The target is a bacterial HigA family addiction module antidote protein.

Target sequence: MMRNQMRPIHPGEILREEFVVPFGMSGNALARALHVPANRINAILNESRNLTADTALRLARFFGTTPEFWMNLQKTYELRLAEVSTGVVIQRSIKPNQPGLASPDRSSSPKRSKKVA

Starting nanobody, numbered sequentially along the chain: QVQLQESGGGLVAAGGSLRLSCAASGNINSRYIVGWYRQAPGKERELVASIFGEILTDYADSVKGRFTISRDNAKNTVYLAMASLKPEDTAVYYCAALSINVGGVFLTSVDDVDYWGQGTQVTVSS

Backbone model:
Amino acid sequence: MMRNQMRPIHPGEILREEFVVPFGMSGNALARALHVPANRINAILNESRNLTADTALRLARFFGTTPEFWMNLQKTYELRLAEVSTGVVIQRSIKPNQPGLASPDRSSSPKRSKKVA
Amino acid sequence: QVQLQESGGGLVAAGGSLRLSCAASGNINSRYIVGWYRQAPGKERELVASIFGEILTDYADSVKGRFTISRDNAKNTVYLAMASLKPEDTAVYYCAALSINVGGVFLTSVDDVDYWGQGTQVTVSS
């Protein structure tokens, strides 16, 4: 079955499934490597805590990504979460200031950050 | 460097199915966002679908519910399963890849792409 890309995907799911699990790490080991309290990392991995810019910088350094990779995951999560919860109500209740700009449906993913290198 | 080679294109009747493959000569697993673009004659190249890992997928609105992107890390290959094909799906389909160390989570702009394949023609007859 095709995965529904419309569902909100918390950055902790990506961190767990694409990084932590394949590396064979525990949340506690990651927290030690990042020099942060274990409860911060474990809460993110359990999808109960937002990923902040400070955490994004530490993850980027440790895993060799950009900080923007992590911040964009968090941004996409927050937007999709809001869209799933209130998107229809917003579309029905708020009239666009310029009517031609309201169409078509904008539920696709956000644009990627510019290249750093 | 990464080299991408598409296959699986061809001629198919409307309503039919095809599966495109994108084989990579380099490691595209956990460090690349991979996807498919298409370009119809006289049109701009447009994103069709992208994937990072197993769960971060994105699709163009025009193909949602009909196309499925997936990957096989053991074969270093990304697939595009295309069902319920329509004549407007006729295009050259290009595999594309972008390293996650340059930022971003989805392929959205042709300017973001680090590596392109040569393309494979898909023609859907009415």

All structures and binding outcomes here come from a prediction model, not from measurement.

The starting nanobody is the first reference. The first variant edits its CDR3, I to F at position 100 and G to R at position 104, and predicted binding is reduced. In the reference, I100 rests against target T65 and F69, while G104 only grazes F69, N72 and R112. The variant has no reliable pose. Both edits add bulk near target F69, so crowding is plausible, but either could be responsible.

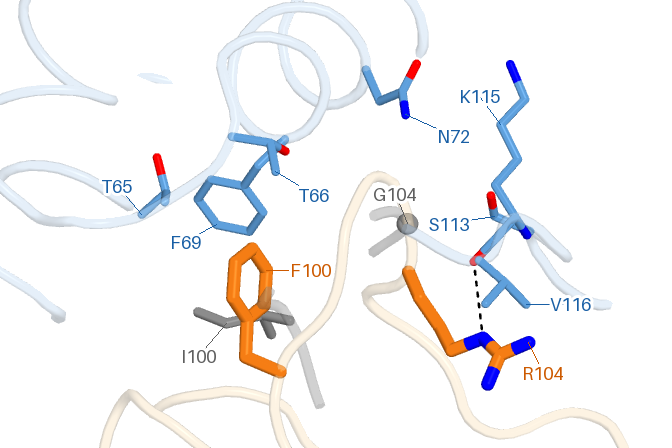
The edits at positions 100 and 104 near target T65, F69 and N72, with old side chains gray, new ones orange and target residues blue. In every panel, a dashed line is a polar contact in that particular model; some don't hold up in repeat predictions, and the text doesn't count them.

With Y to F at position 59 in CDR2 and G to L at position 103 in CDR3, predicted binding is essentially unchanged. The binder's Y59 lies against target Q5, whereas F59 finds no lasting partner. G103 gives up a backbone hydrogen bond to target T66, and the leucine meets E68 instead. The pose moves, and gains and losses may cancel. The reference stays.

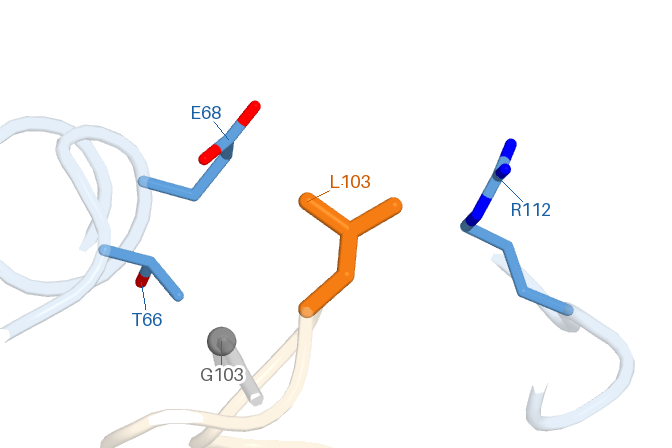
G to L at position 103, with target T66, E68 and R112.

Combining N to F at position 29 in CDR1 with T to K at position 57 in CDR2 is predicted to boost binding. Position 29 makes no stable contact either way, and position 57 merely trades a light touch on target Q5 for one on M6. The binder resettles, however: its I55 reaches target I9, its R71 forms a salt bridge with E18, and its N101 hydrogen-bonds to the backbone of G64. The benefit may therefore be indirect. This variant becomes the reference.

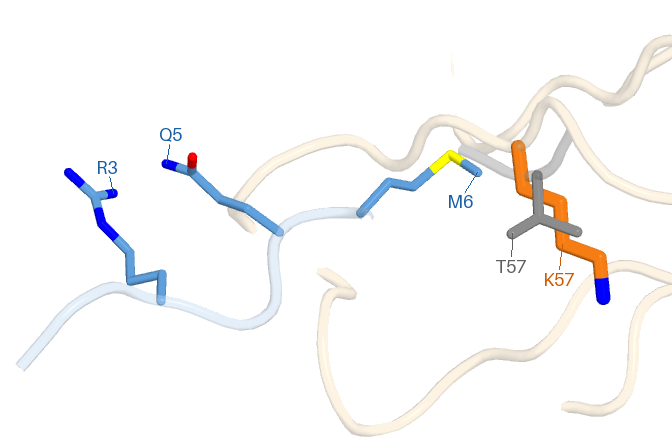
T to K at position 57, with target R3, Q5 and M6.

A variant with F to L at position 52 in CDR2 and S to T at position 109 in CDR3 is much less likely to bind, by the model. The binder's F52 sits against the aromatic target residues F19 and F69, while S109 has no regular contact. The variant cannot be placed with confidence. Losing the ring is the natural suspect, although this pair does not isolate it.

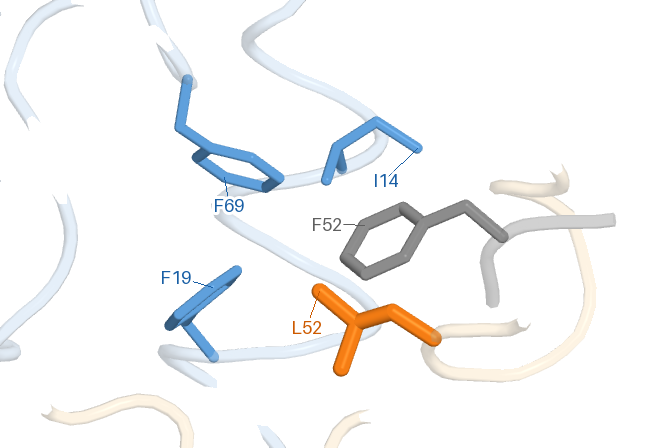
F to L at position 52, with target I14, F19 and F69.

On its own, I to S at position 55 in CDR2 is predicted to be harmful. The isoleucine lies across target I9, E13, I14 and E17, and the serine variant has no dependable pose. In this background, the lost nonpolar surface apparently goes uncompensated.

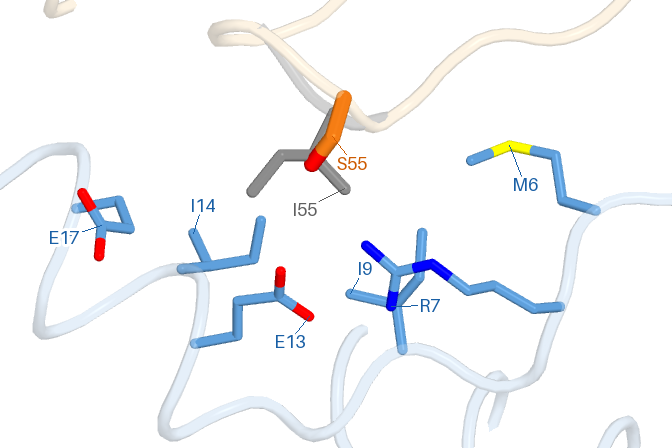
I to S at position 55, overlaid on the earlier pose, with target I9, E13, I14 and E17.

Predicted binding is improved by V to S at position 102 in CDR3. Neither side chain holds a steady contact. As the pose adjusts, binder F106 settles against target T76, and binder N101 lets go of G64, T65 and T66. Serine may suit an exposed loop position better than valine, but the contacts do not clearly explain the gain. The edit is carried into the reference.

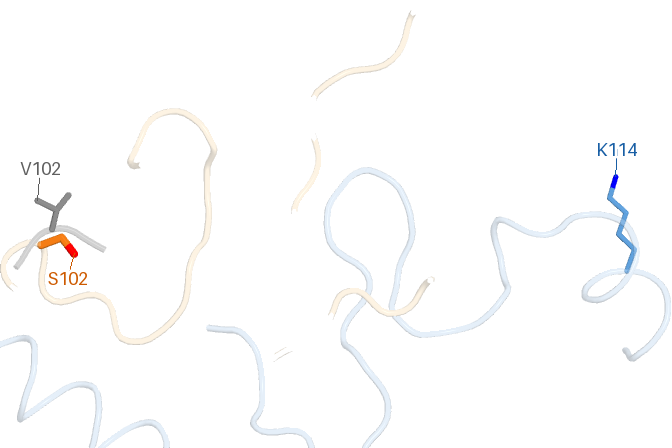
V to S at position 102, with target K114.

Pairing R to N at position 31 in CDR1 with L to S at position 56 in CDR2 is predicted to diminish binding sharply. The binder's R31 hydrogen-bonds to the backbone of target F63 and G64, and L56 brushes I9, I14 and L73. No convincing pose remains. Asparagine lacks arginine's reach and serine lacks leucine's nonpolar surface, so both may contribute.

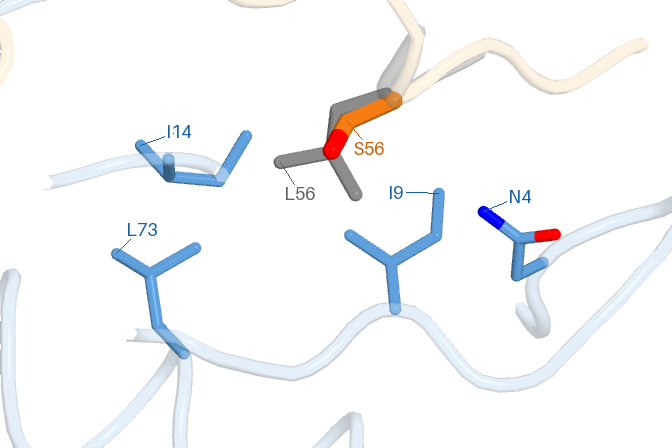
L to S at position 56, overlaid on the earlier pose, with target I9, I14 and L73.

Next come L to I at position 56 and I to F at position 100, and predicted binding is greatly reduced. The binder's L56 borders the target's hydrophobic patch and I100 contacts F69, but the variant's placement is uncertain. Both replacements are hydrophobic, which suggests that shape matters too. F100 has now appeared in two unfavorable variants, though never alone.

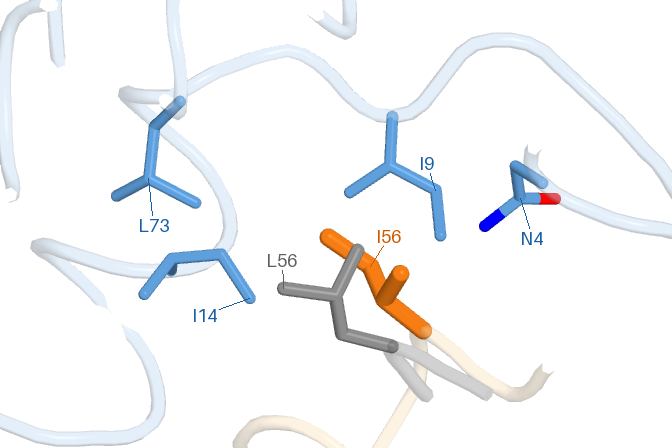
L to I at position 56, overlaid on the earlier pose, with target I9, I14 and L73.

The single edit G to F at position 103 makes the nanobody less likely to bind, by the model. In this reference, the glycine backbone hydrogen-bonds to target N72, while phenylalanine keeps no consistent contact. The shifted binder regains contacts through N101 and I55 but loses F106 against target T76. Since leucine was tolerated in an earlier pair, glycine is not strictly required. The ring may simply be awkward here.

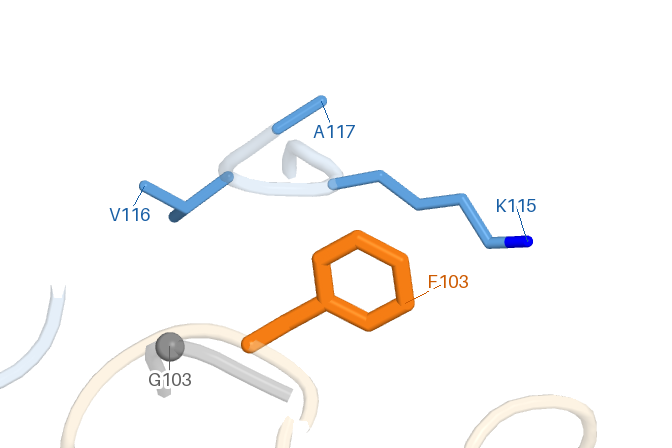
G to F at position 103, with the old binder overlaid on the new pose and target K115, V116 and A117 drawn.

Two CDR2 edits, F to W at position 52 and I to M at position 55, are together predicted to be very harmful. The binder's F52 nestles among target I14, E18, F19 and F69, with I55 alongside on I9, E13 and I14. The variant yields no trustworthy pose. Tryptophan may overfill the site, though methionine's share is unknown.

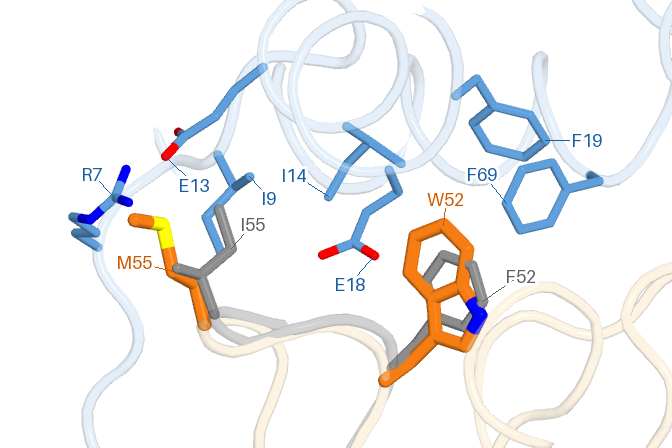
F to W at position 52 and I to M at position 55, with target I9, E13, I14, E18, F19 and F69.

Predicted binding is also strongly reduced with R to H at position 31 and F to W at position 106 in CDR3. Histidine only skims target F63, where arginine hydrogen-bonded to the backbone of F63 and G64. Tryptophan loses the phenylalanine's contact with target T76, and the displaced binder also drops the bond from its G103 to N72. Both edited sites lose contacts, so neither can take the blame alone.

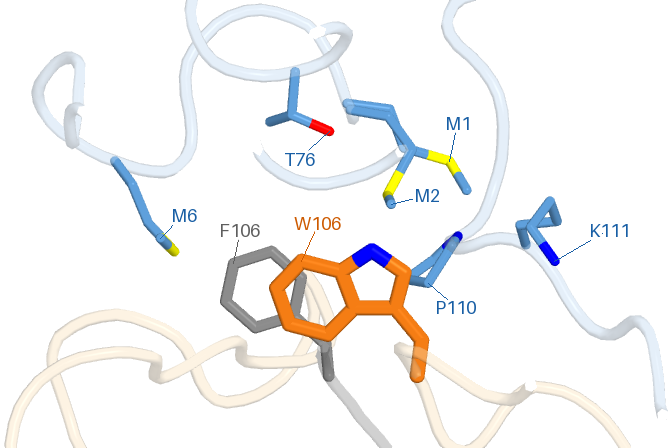
F to W at position 106, with target M6, T76, P110 and K111.

Taken alone, F to L at position 52 is predicted to diminish binding. Of the phenylalanine's target partners, I14, E18, F19 and F69, leucine keeps only F69, and the pose changes. This isolates position 52, where the broad ring seems to span a surface that leucine cannot.

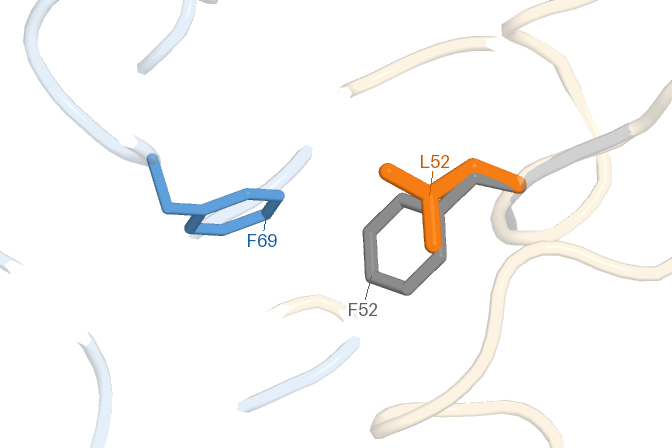
F to L at position 52, with the old binder overlaid on the new pose and target F69 drawn.

With I to L at position 100, the nanobody is far less likely to bind, by the model. Both isomers contact target F69, but the binder moves and its F106 leaves T76. The contacts hardly account for so large a loss. Isoleucine's branching next to the backbone may help shape CDR3, which would also fit both phenylalanine variants.

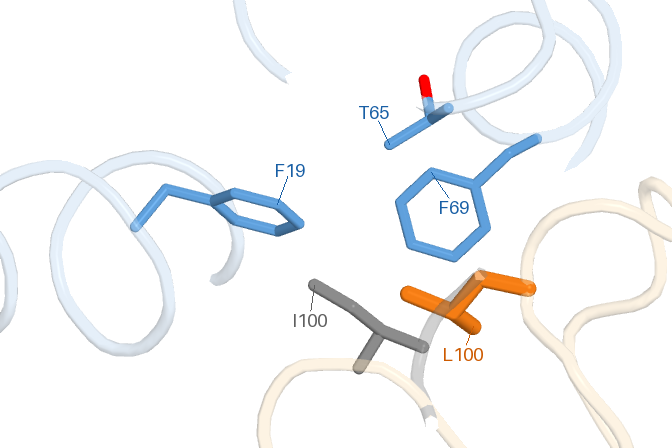
I to L at position 100, with target F19, T65 and F69.

The combination of L to N at position 56 and Y to F at position 59 is predicted to be harmful. Asparagine sits against target I14, where leucine lightly touched I9, I14 and L73. Position 59 has no persistent contact before or after. A polar amide among nonpolar residues is the likelier cost, although the pair cannot prove it.

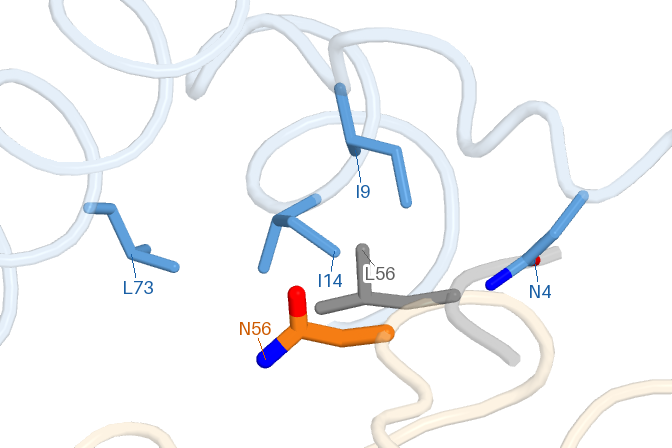
L to N at position 56, with target I9, I14 and L73.

For S to N at position 30 in CDR1 together with I to S at position 55, predicted binding is improved. The binder's S30 only grazes target E18 and F19, whereas N30 lies against E18 and hydrogen-bonds to its backbone. S55 exchanges isoleucine's packing for a hydrogen bond to target E13, and binder L56 closes onto I9. The same serine edit was unfavorable alone in an earlier reference, so its effect appears to depend on context, perhaps on N30 or S102. Both edits enter the reference.

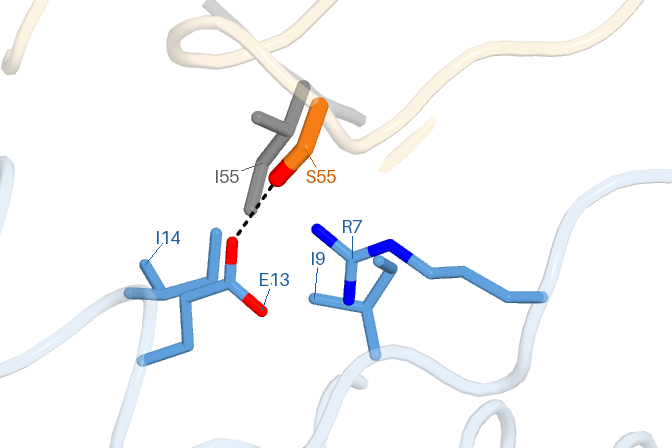
I to S at position 55, with target R7, I9, E13 and I14.

Making E to S at position 54 in CDR2 along with G to K at position 104 is predicted to boost binding. The pose shifts, yet position 54 keeps its backbone hydrogen bond to target E18, and position 104 still only brushes F69. Removing a negative charge beside E18 may relieve repulsion, but the lysine could also contribute. This variant is the new reference.

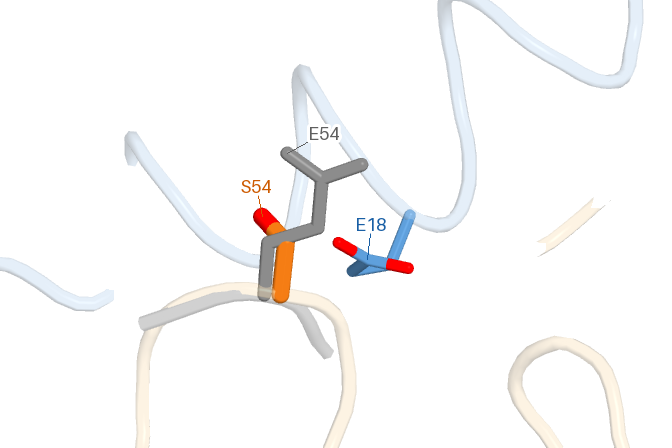
E to S at position 54, with target E18.

G to R at position 53 in CDR2 is predicted to be severely harmful. The glycine sits just within reach of target E18, and the arginine variant has no credible pose. Opposite charges might be expected to attract, but this turn probably lacks room for a long side chain or needs glycine's flexibility.

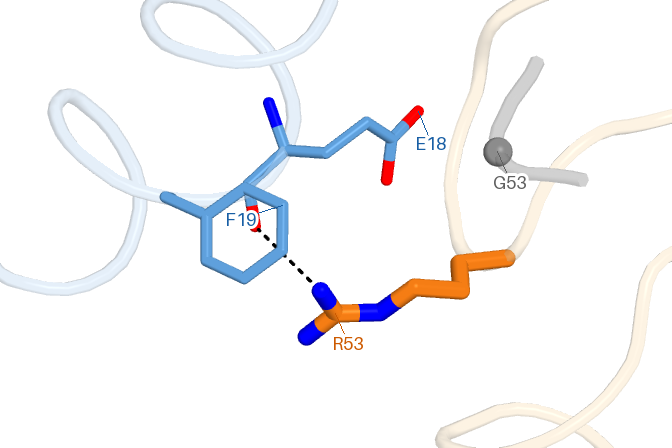
G to R at position 53, with target E18 and F19.

Reverting N to S at position 30 and K to T at position 57 leaves predicted binding about unchanged. S30 loses the hydrogen bond to target E18, while T57 bonds through its backbone to R80, where lysine only grazed N4. In the altered pose, binder S55 bonds to target R7 and binder F106 meets R80. These gains may offset the loss, so neither N30 nor K57 looks indispensable. The reference stays.

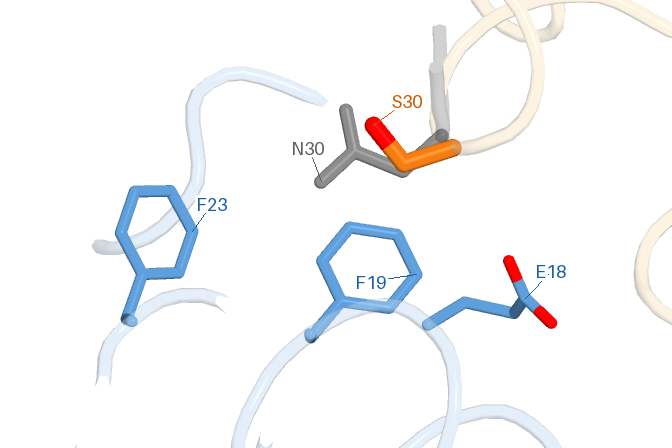
N to S at position 30, with target E18, F19 and F23.

The best design carries F29, N30, S54, S55, K57, S102 and K104. It has a confidently modelled interface, and its predicted binding is greatly improved over the start.

Final sequence: QVQLQESGGGLVAAGGSLRLSCAASGNIFNRYIVGWYRQAPGKERELVASIFGSSLKDYADSVKGRFTISRDNAKNTVYLAMASLKPEDTAVYYCAALSINSGKVFLTSVDDVDYWGQGTQVTVSS

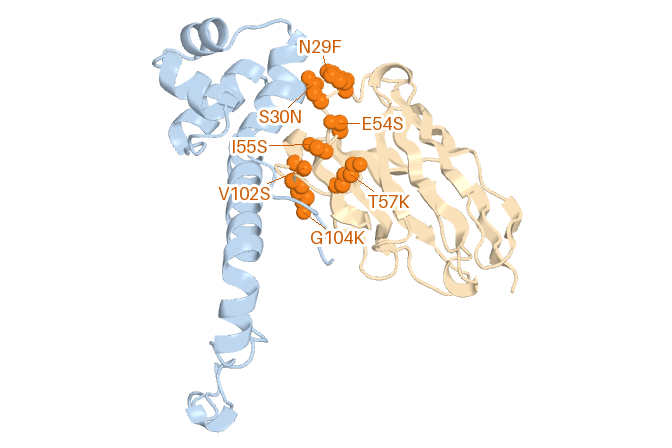
The whole final complex, with the target pale blue, the binder pale orange and side chains that differ from the start as orange spheres.

The predictions favor a binder that covers the target's hydrophobic surface around I9, I14, F69 and L73 with closely fitted side chains. Phenylalanine at binder position 52 and isoleucine at 100 have the clearest support, since leucine at either reduces predicted binding. L56 against target I9, V105 against F69, N72 and L73, and F106 against T76 extend that cover, though no variant tests them singly.

Along the target's acidic edge, the predictions favor neutral polar binder residues: N30 and the backbone of S54 bond to E18, and S55, in a suitable background, bonds to E13. They also favor serine at 102 and glycine at 53 and 103, the last bonding to target N72. R31 is prudent to keep, although it makes no clear contact in the final model. The edits to avoid are arginine at 53, phenylalanine at 103 and seemingly conservative hydrophobic swaps at 52 and 100, while polar residues at 56 and tryptophan at 52 or 106 remain suspect.